# Reshaping an antibody against the SRCR domain of galectin-3-binding protein

Our target is the SRCR domain of rat galectin-3-binding protein: MRLVNGASASEGRVEIFYRGRWGTVCDNLWNLLDAHVVCRALGYENATQALSRAAFGPGKGPIMLDEVECTGNESSLANCSSLGWMVSHCGHEKDAGVVCS

We start from this antibody Fv: VH: DVQLQESGPSLVKPSQTLSLTCSVTGDSTKYFQVSWIRKFPGNRLEYMGYVTFNGYSEYNPSLKSRISITRDTSKNQYYLDLNSVTTEDTATYYCANDDFDYWGQGTLVTVSA VL: DIVLTQSPATLSVTPGNSVSLSCRASQSVYRNLHWYQQKSHESPRLLIKAASTLESGIPSRFSGSGSGTDFTLSINSVETEDFGMYFCQQSAVSPLTFGGGTKLEIK

Folding the sequences together gives this model.
């Protein structure tokens, strides 16, 4: 998992590596609880923002996760509820991002 | 809080370019993003497009050949340009933030010869 | 494009009574359906996001339900300030689209 196209390493578009490919996360239901899981998994304390609609620019590759619904306590996005891997009708104009602290 | 306000001409002639400005004031973050929406006579709403805080734009395919949405970060202003207007482009034009929980008051633009 | 069909087009109600407004999507939007109120000469106001989440500052008499293709906005004990237009909007599939609206008016 990585953050791409931010002004620093602590912010950017969320990208996930799965089955040999990098892909993105769709912003459907994307919220601060989901962002906390991302930021903590990357070694930050918490998120300050959950951003939608390709705020950090559109990515490429498959949409890896859609309708992510974390409780905020998961160790990674893979442990959160979602539609399942690579199940989405989103385009990259809906790529999710975070700002970590 | 954040306030948005649309400004521009209220009357545009057919075949001209409609140009509107959305001015954002108040406690917006640097991540603030703006969408444009219009309301036709008869209460039909149409999403037009948006621009991200980094300057990327995405448009409704129905308008893609005629629309440009841009921003000026130094002025905290967002711009809508709609080319080659017809009377069917007569509408009230709104700007709104990404979550659509802040809207401008709207500006009526009439396209008439 | 996803078509959102709102019904009824006009709903007349006596203040104090409860109402339900319908929005139906032409294909599944999952829970990515939002509700707005627009009174005369005002901008749209977000009421409900993600089918059922009440926006901050919106009275608890408003509630939303549904998923997939069929969605409902409910108003318990309608107050005089509630009269106006109500729109649904989907965010699941680009381009974003709005329903045709329901006018809530005094009976």
């Amino acid at each position: 998992m990585r953050l791409v196209n931010g002004a620093s390493a602590s912010e950017g578009r969320v990208e996930i590596f799965y089955r040999g490919r990098w892909g993105t996360v769709c912003d459907n239901l994307w919220n601060l609880l989901d962002a906390h899981v991302v930021c903590r998994a990357l070694g930050y304390e918490n998120a300050t923002q959950a951003l939608s609609r390709a705020a950090f620019g559109p990515g490429k590759g498959p949409i890896m996760l859609d309708e992510v619904e974390c409780t905020g306590n998961e160790s990674s996005l893979a442990n959160c509820s979602s539609l399942g891997w690579m199940v989405s009708h989103c385009g990259h104009e809906k790529d999710a991002g975070v700002v970590c602290s | 809080d954040v306030q948005l306000q649309e400004s521009g001409p209220s009357l545009v002639k057919p075949s001209q370019t409609l140009s509107l400005t959305c001015s954002v004031t108040g406690d917006s973050t640097k991540y603030f993003q703006v969408s444009w929406i219009r309301k036709f006579p008869g209460n039909r709403l149409e999403y037009m497009g948006y621009v991200t805080f980094n300057g990327y734009s995405e448009y409704n395919p129905s308008l893609k050949s005629r629309i440009s949405i841009t921003r000026d970060t130094s002025k905290n202003q967002y711009y809508l340009d709609l080319n080659s207007v017809t009377t069917e482009d007569t509408a009230t034009y709104y700007c709104a933030n990404d979550d659509f929980d802040y809207w401008g008051q709207g500006t009526l633009v009439t396209v008439s010869a | 494009d996803i078509v959102l069909t709102q019904s009824p087009a006009t709903l007349s109600v006596t203040p104090g009574n409860s109402v339900s407004l319908s929005c139906r999507a032409s294909q599944s939007v999952y829970r990515n359906l939002h509700w707005y109120q627009q009174k005369s000469h005002e901008s749209p106001r977000l009421l409900i996001k993600a089918a059922s989440t009440l926006e901050s500052g919106i009275p608890s008499r408003f509630s939303g339900s549904g998923s997939g293709t069929d969605f409902t906005l409910s108003i318990n004990s309608v107050e005089t300030e509630d009269f106006g237009m109500y729109f649904c909007q989907q965010s699941a599939v680009s381009p974003l689209t709005f329903g045709g609206g329901t006018k809530l008016e005094i009976k």

Structures and outcomes here all come from computational prediction, not measurement. Numbering is sequential along each chain; antibody residues are marked heavy or light, and the rest are the target's.

Let's walk across the site. Heavy Tyr31 lies against Glu11, Gln49, Leu51 and Val99, while heavy Phe53 covers Ala55 and Phe56. Several heavy-chain residues surround Arg53, and the light chain reaches Glu67, Glu69, Glu93 and Lys94. We compare each variant with the current lead, the best design so far.

## Heavy T52N

The predicted effect of heavy T52N on binding is strongly detrimental. In CDR-H2, asparagine keeps threonine's contact with Ala55 and adds hydrogen bonds to the Ala54 and Ala55 backbone. The cost may lie nearby: heavy Gln33 leaves Ala55, heavy Tyr50 loses its bond to the Glu93 backbone, and heavy Glu58 sits close to that same negative residue.

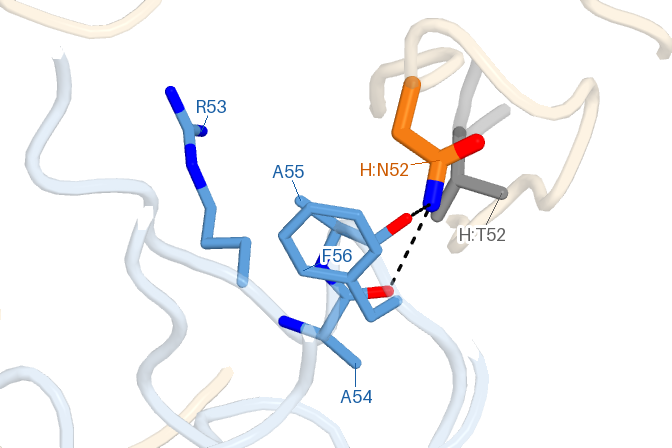
Heavy T52N beside Arg53, Ala54, Ala55 and Phe56, with the old side chain gray, the new one orange and target residues blue. These views use one predicted model apiece and draw its polar contacts as dashes; the discussion ignores those that don't recur across predictions.

## Heavy Y31S

Once heavy Y31S is introduced, the modelled interaction weakens sharply. This CDR-H1 tyrosine hydrogen-bonds to Glu11 and covers Leu51 and Val99. Serine is probably too short for either job, though the variant cannot be placed reliably.

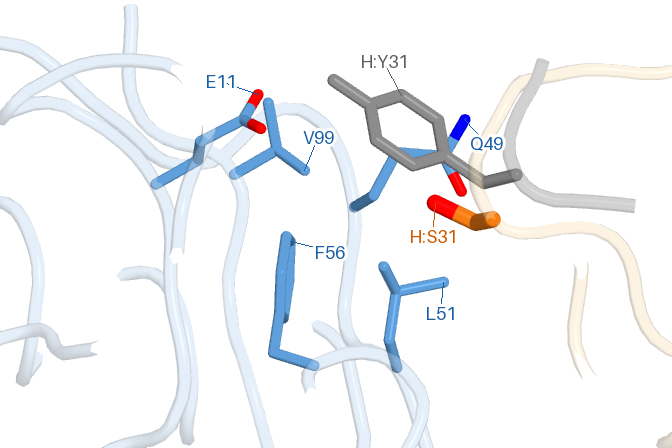
Heavy Y31S laid onto the earlier pose, near Glu11, Gln49, Leu51 and Val99.

## Light S91T

Next, light S91T. Predicted verdict: neutral. This CDR-L3 position bonds to Lys94 through its backbone, which threonine does too. We keep serine.

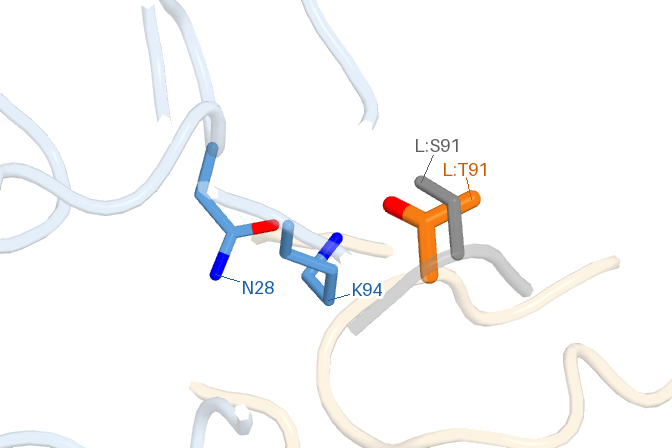
Light S91T with Asn28 and Lys94.

## Heavy T52I

The binder bearing heavy T52I is expected to engage the target far less tightly than the current lead. Threonine rests against Ala55; with isoleucine, no dependable arrangement emerges. Since asparagine also fares badly, there may be little room for anything larger.

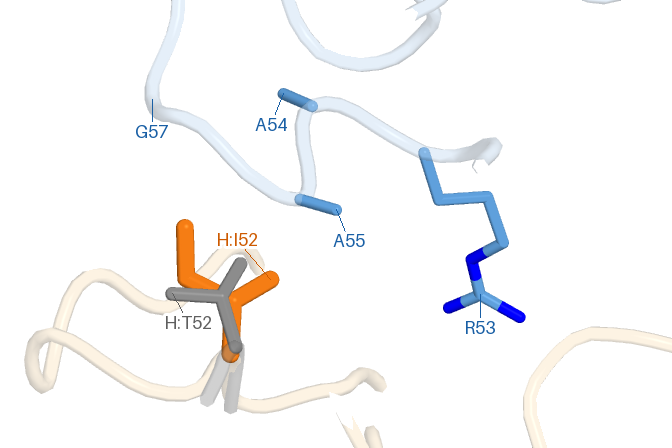
Heavy T52I near Arg53, Ala54, Ala55 and Gly57.

## Heavy N54K

The computed effect of heavy N54K on binding is favorable. The CDR-H2 asparagine only grazes Asn5, Ala55 and Phe56. Lysine bonds to the Asn5 backbone and lies against Phe56, so its longer reach plausibly helps. Heavy Tyr47 also settles against Arg53. This becomes the current lead.

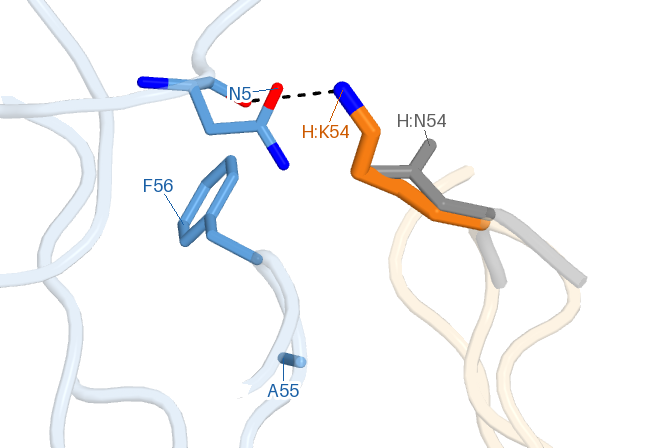
Heavy N54K with Asn5, Ala55 and Phe56.

## Heavy Y31F/Q33L and light R31N/A92Q

Once heavy Y31F/Q33L and light R31N/A92Q go in, the predicted interaction weakens greatly. We remove the hydroxyl facing Glu11 and the charge pairing with Glu69, while also altering a contact with Ala55 and a marginal one near Asn28. The resulting pose is uncertain, and we cannot blame any single substitution.

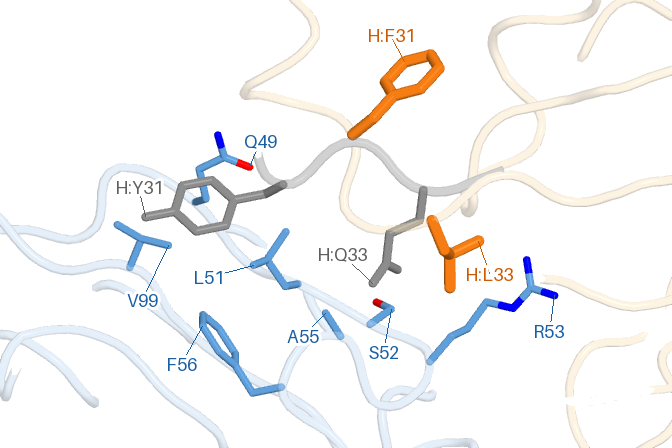
Heavy Y31F/Q33L laid onto the earlier pose, near Gln49, Leu51, Ala55 and Val99.

## Heavy F53H and light Y30S/R31E/S94T

Now heavy F53H with light Y30S/R31E/S94T. Predicted verdict: a large loss. In the current lead, these positions meet Ala55 and Phe56, Glu67 and Leu83, Leu29 and Glu69, and Glu93, respectively. Light Glu31 could turn attraction to Glu69 into repulsion, but without a trustworthy pose or separate variants, that remains a guess.

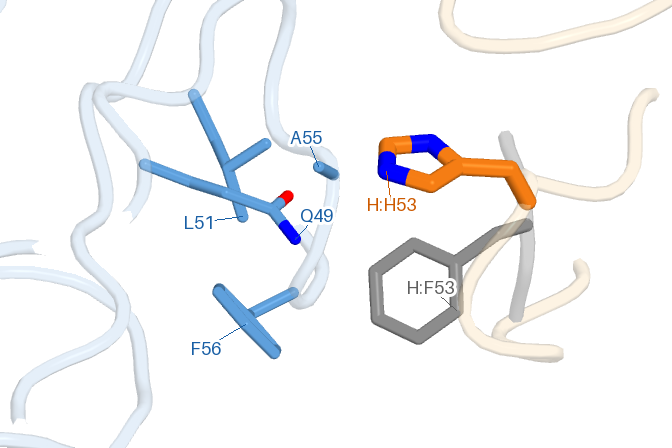
Heavy F53H near Gln49, Leu51, Ala55 and Phe56.

## Light Y30R

The binder bearing light Y30R is predicted to engage the target more tightly than the current lead. In CDR-L1, arginine preserves tyrosine's contacts with Glu67 and Leu83 and adds a salt bridge to Glu67. A polar partner for that carboxylate seems useful, and we carry the substitution forward.

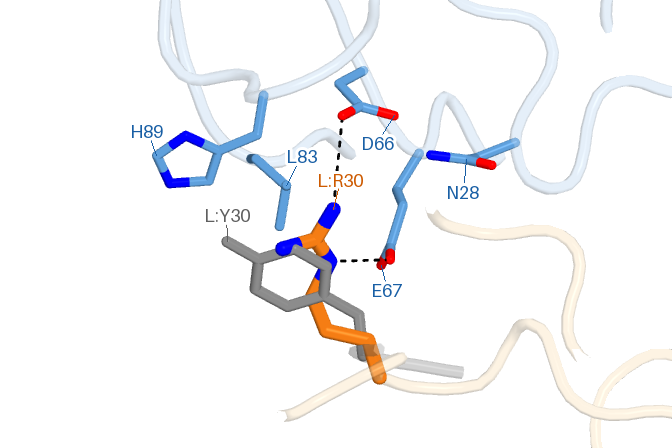
Light Y30R with Asp66, Glu67, Leu83 and His89.

## Heavy Y50N and light E55L/V93I/L96D

Together, heavy Y50N and light E55L/V93I/L96D have a favorable effect on modelled binding. Consider Arg53. It loses hydrogen bonds from heavy Tyr50 and heavy Ser35, and the smaller heavy Asn50 only brushes it. In exchange, light Asp96 in CDR-L3 forms a salt bridge where leucine hardly reached. Light positions 55 and 93 make no lasting contact before or after. The charge pair is a plausible explanation, though not isolated, and all four substitutions join the current lead.

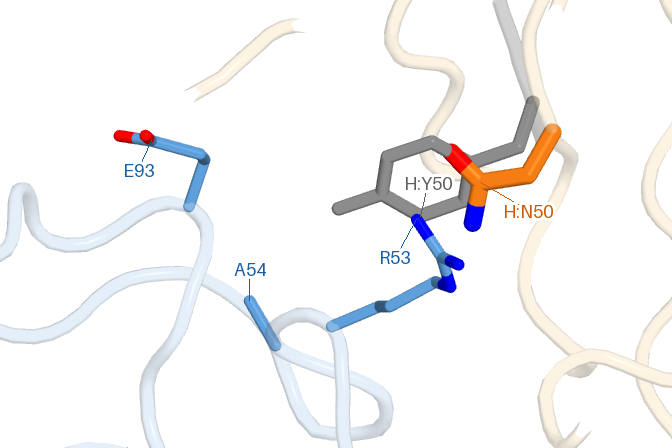
Heavy Y50N with Arg53, Ala54 and Glu93.

## Heavy T29E/Y31F/Q33N/F100I

With heavy T29E/Y31F/Q33N/F100I introduced, the computed interaction weakens severely. Heavy Phe31 holds none of tyrosine's contacts, and heavy Asn33 only skims Ala55, where glutamine sat snugly. Heavy positions 29 and 100 stay peripheral. Perhaps the tyrosine hydroxyl holds the ring in place through Glu11, although the accompanying substitutions cloud that reading.

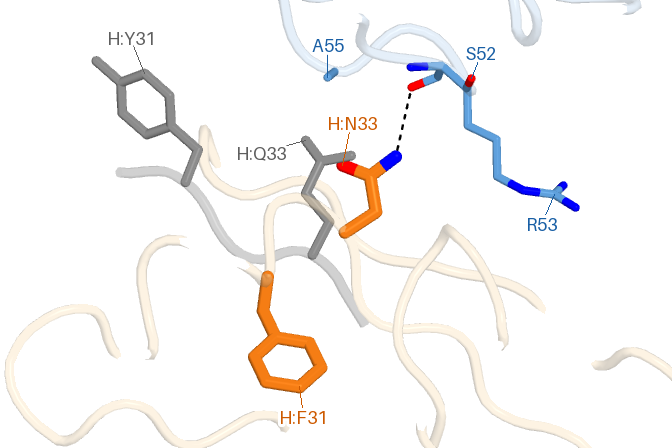
Heavy Y31F/Q33N near Ser52, Arg53 and Ala55, with the old binder laid onto the new pose.

## Light V29I

We turn to light V29I. Predicted verdict: neutral. Neither side chain at this CDR-L1 position touches the target consistently, and valine stays.

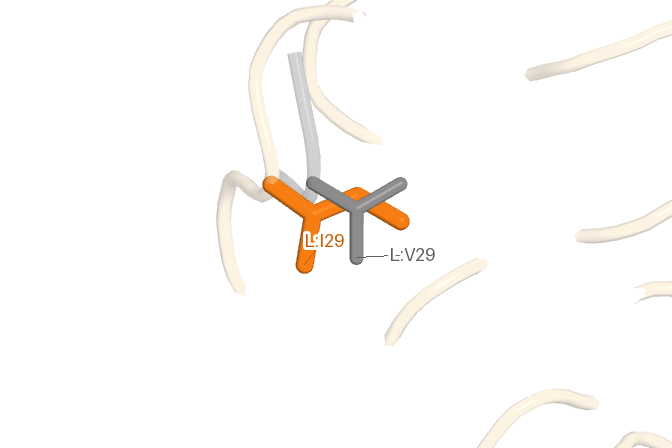
Light V29I, with no target residue close enough to draw.

## Heavy Y31N/Y56W/F100M and light S91R

The variant bearing heavy Y31N/Y56W/F100M and light S91R is expected to bind far less tightly than the current lead. Heavy Asn31 trades tyrosine's broad footprint for a hydrogen bond to Gln49. Heavy Trp56 keeps the contact with Gly57 and Pro58, while heavy Met100 loses a faint one with Arg53.

Light Arg91 retains the backbone bond to Lys94 but brings positive charge beside Arg53, which loses its close fit with heavy Tyr47 and heavy Asp98. Light Asn32 switches its hydrogen bond from Glu67 to Asn28. Both the missing ring and the repulsion may contribute.

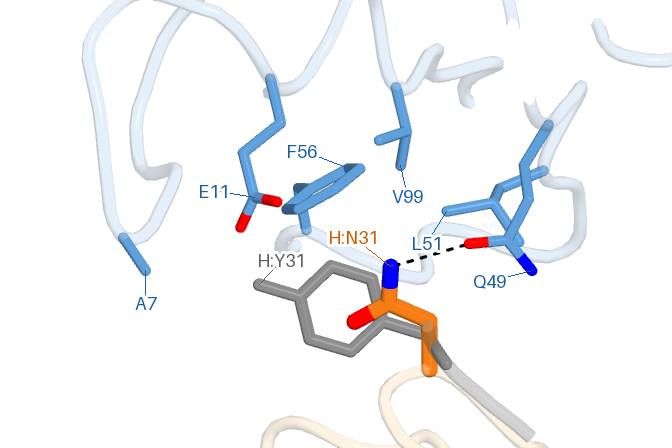
Heavy Y31N with Glu11, Gln49, Leu51 and Val99.

## Heavy F53Y

The predicted effect of heavy F53Y on binding is detrimental. The CDR-H2 ring still covers Ala55 and Phe56, and it gains a hydrogen bond to Glu11. These contacts don't explain the loss. Phenylalanine stays.

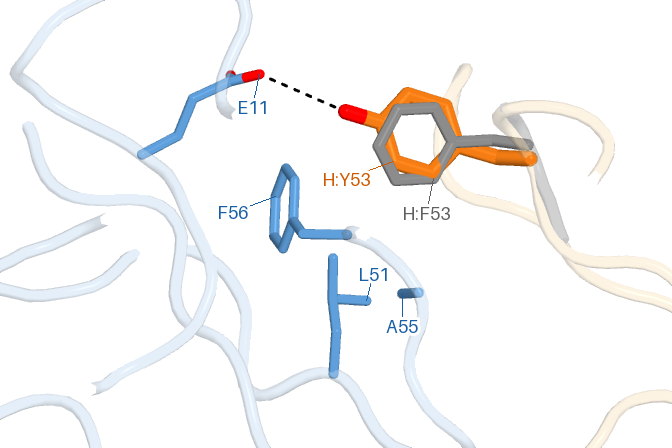
Heavy F53Y with Glu11, Leu51, Ala55 and Phe56.

## Heavy T29S/D99E/D101E and light R30N

Once heavy T29S/D99E/D101E and light R30N are introduced, the modelled interaction strengthens. Light Asn30 gives up Leu83 and replaces the salt bridge to Glu67 with a hydrogen bond, so a charge there appears dispensable. Heavy position 29 still just grazes Gln49, and the two CDR-H3 acids remain without stable target contacts. Nothing here clearly accounts for the gain, but all four substitutions carry forward.

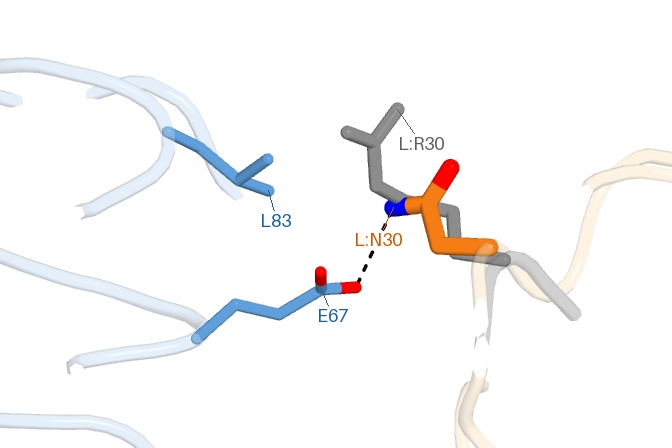
Light R30N with Glu67 and Leu83.

## Heavy S29G

Take heavy S29G. Predicted verdict: neutral. Glycine drops a glancing CDR-H1 contact with Gln49 that apparently matters little. The current lead keeps serine.

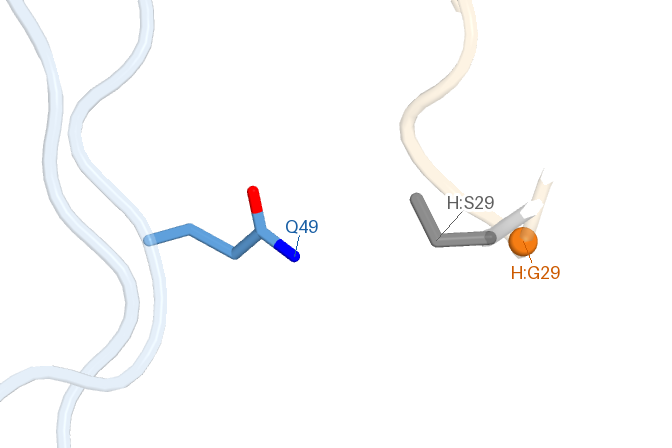
Heavy S29G beside Gln49.

## Light S91I

The binder bearing light S91I is predicted to engage the target about as tightly as the current lead. The backbone bond to Lys94 persists, and the light Ala92 backbone gains one to Asn28. Against that, heavy Lys54 loses a hydrogen bond to Asn5, while Arg53 loses its contact with heavy Asn50 and its bond to the heavy Asp98 backbone. These shifts may cancel out, and we retain serine.

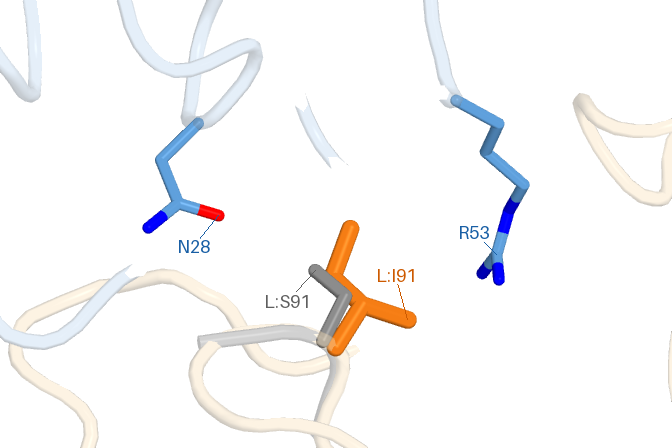
Light S91I with Asn28 and Arg53.

## What this target wants

The best design carries heavy T29S/Y50N/N54K/D99E/D101E and light Y30N/E55L/V93I/L96D. Its interface is confidently modelled, and its predicted binding is far better than the starting design's.

Here is its sequence: VH: DVQLQESGPSLVKPSQTLSLTCSVTGDSSKYFQVSWIRKFPGNRLEYMGNVTFKGYSEYNPSLKSRISITRDTSKNQYYLDLNSVTTEDTATYYCANDEFEYWGQGTLVTVSA VL: DIVLTQSPATLSVTPGNSVSLSCRASQSVNRNLHWYQQKSHESPRLLIKAASTLLSGIPSRFSGSGSGTDFTLSINSVETEDFGMYFCQQSAISPDTFGGGTKLEIK

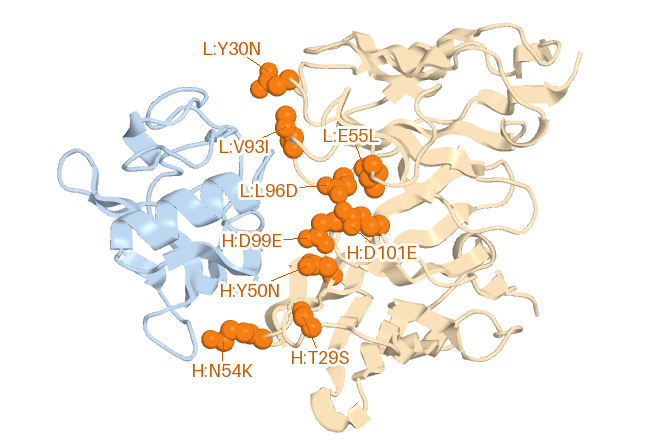
The whole final complex, with the target pale blue, the binder pale orange and side chains that differ from the start as orange spheres.

So what do the predictions favor? On the heavy chain, they favor tyrosine at 31, combining a ring for Leu51 and Val99 with a hydroxyl for Glu11. Along Ala55 and Phe56, they prefer compact heavy Thr52, nonpolar heavy Phe53 and long heavy Lys54, which also reaches Asn5.

Around Arg53, the favored design offers an acidic pocket of heavy Asp98 and light Asp96, supported by heavy Tyr47 and heavy Asn50. For the target's acids, it supplies a hydrogen-bond donor at light 30 for Glu67, light Arg31 for Glu69 and light Ser94 for Glu93. Light 91 holds Lys94 through its backbone and tolerates serine, threonine or isoleucine.

The predictions argue against replacing heavy Tyr31, enlarging heavy Thr52 or adding a hydroxyl to heavy Phe53. More tentatively, since the evidence comes from combined substitutions, they discourage positive charge beside Arg53 and negative charge facing Glu69. And an extra hydrogen bond is not enough on its own: heavy T52N and heavy F53Y both add hydrogen bonding, and both are predicted to bind less well.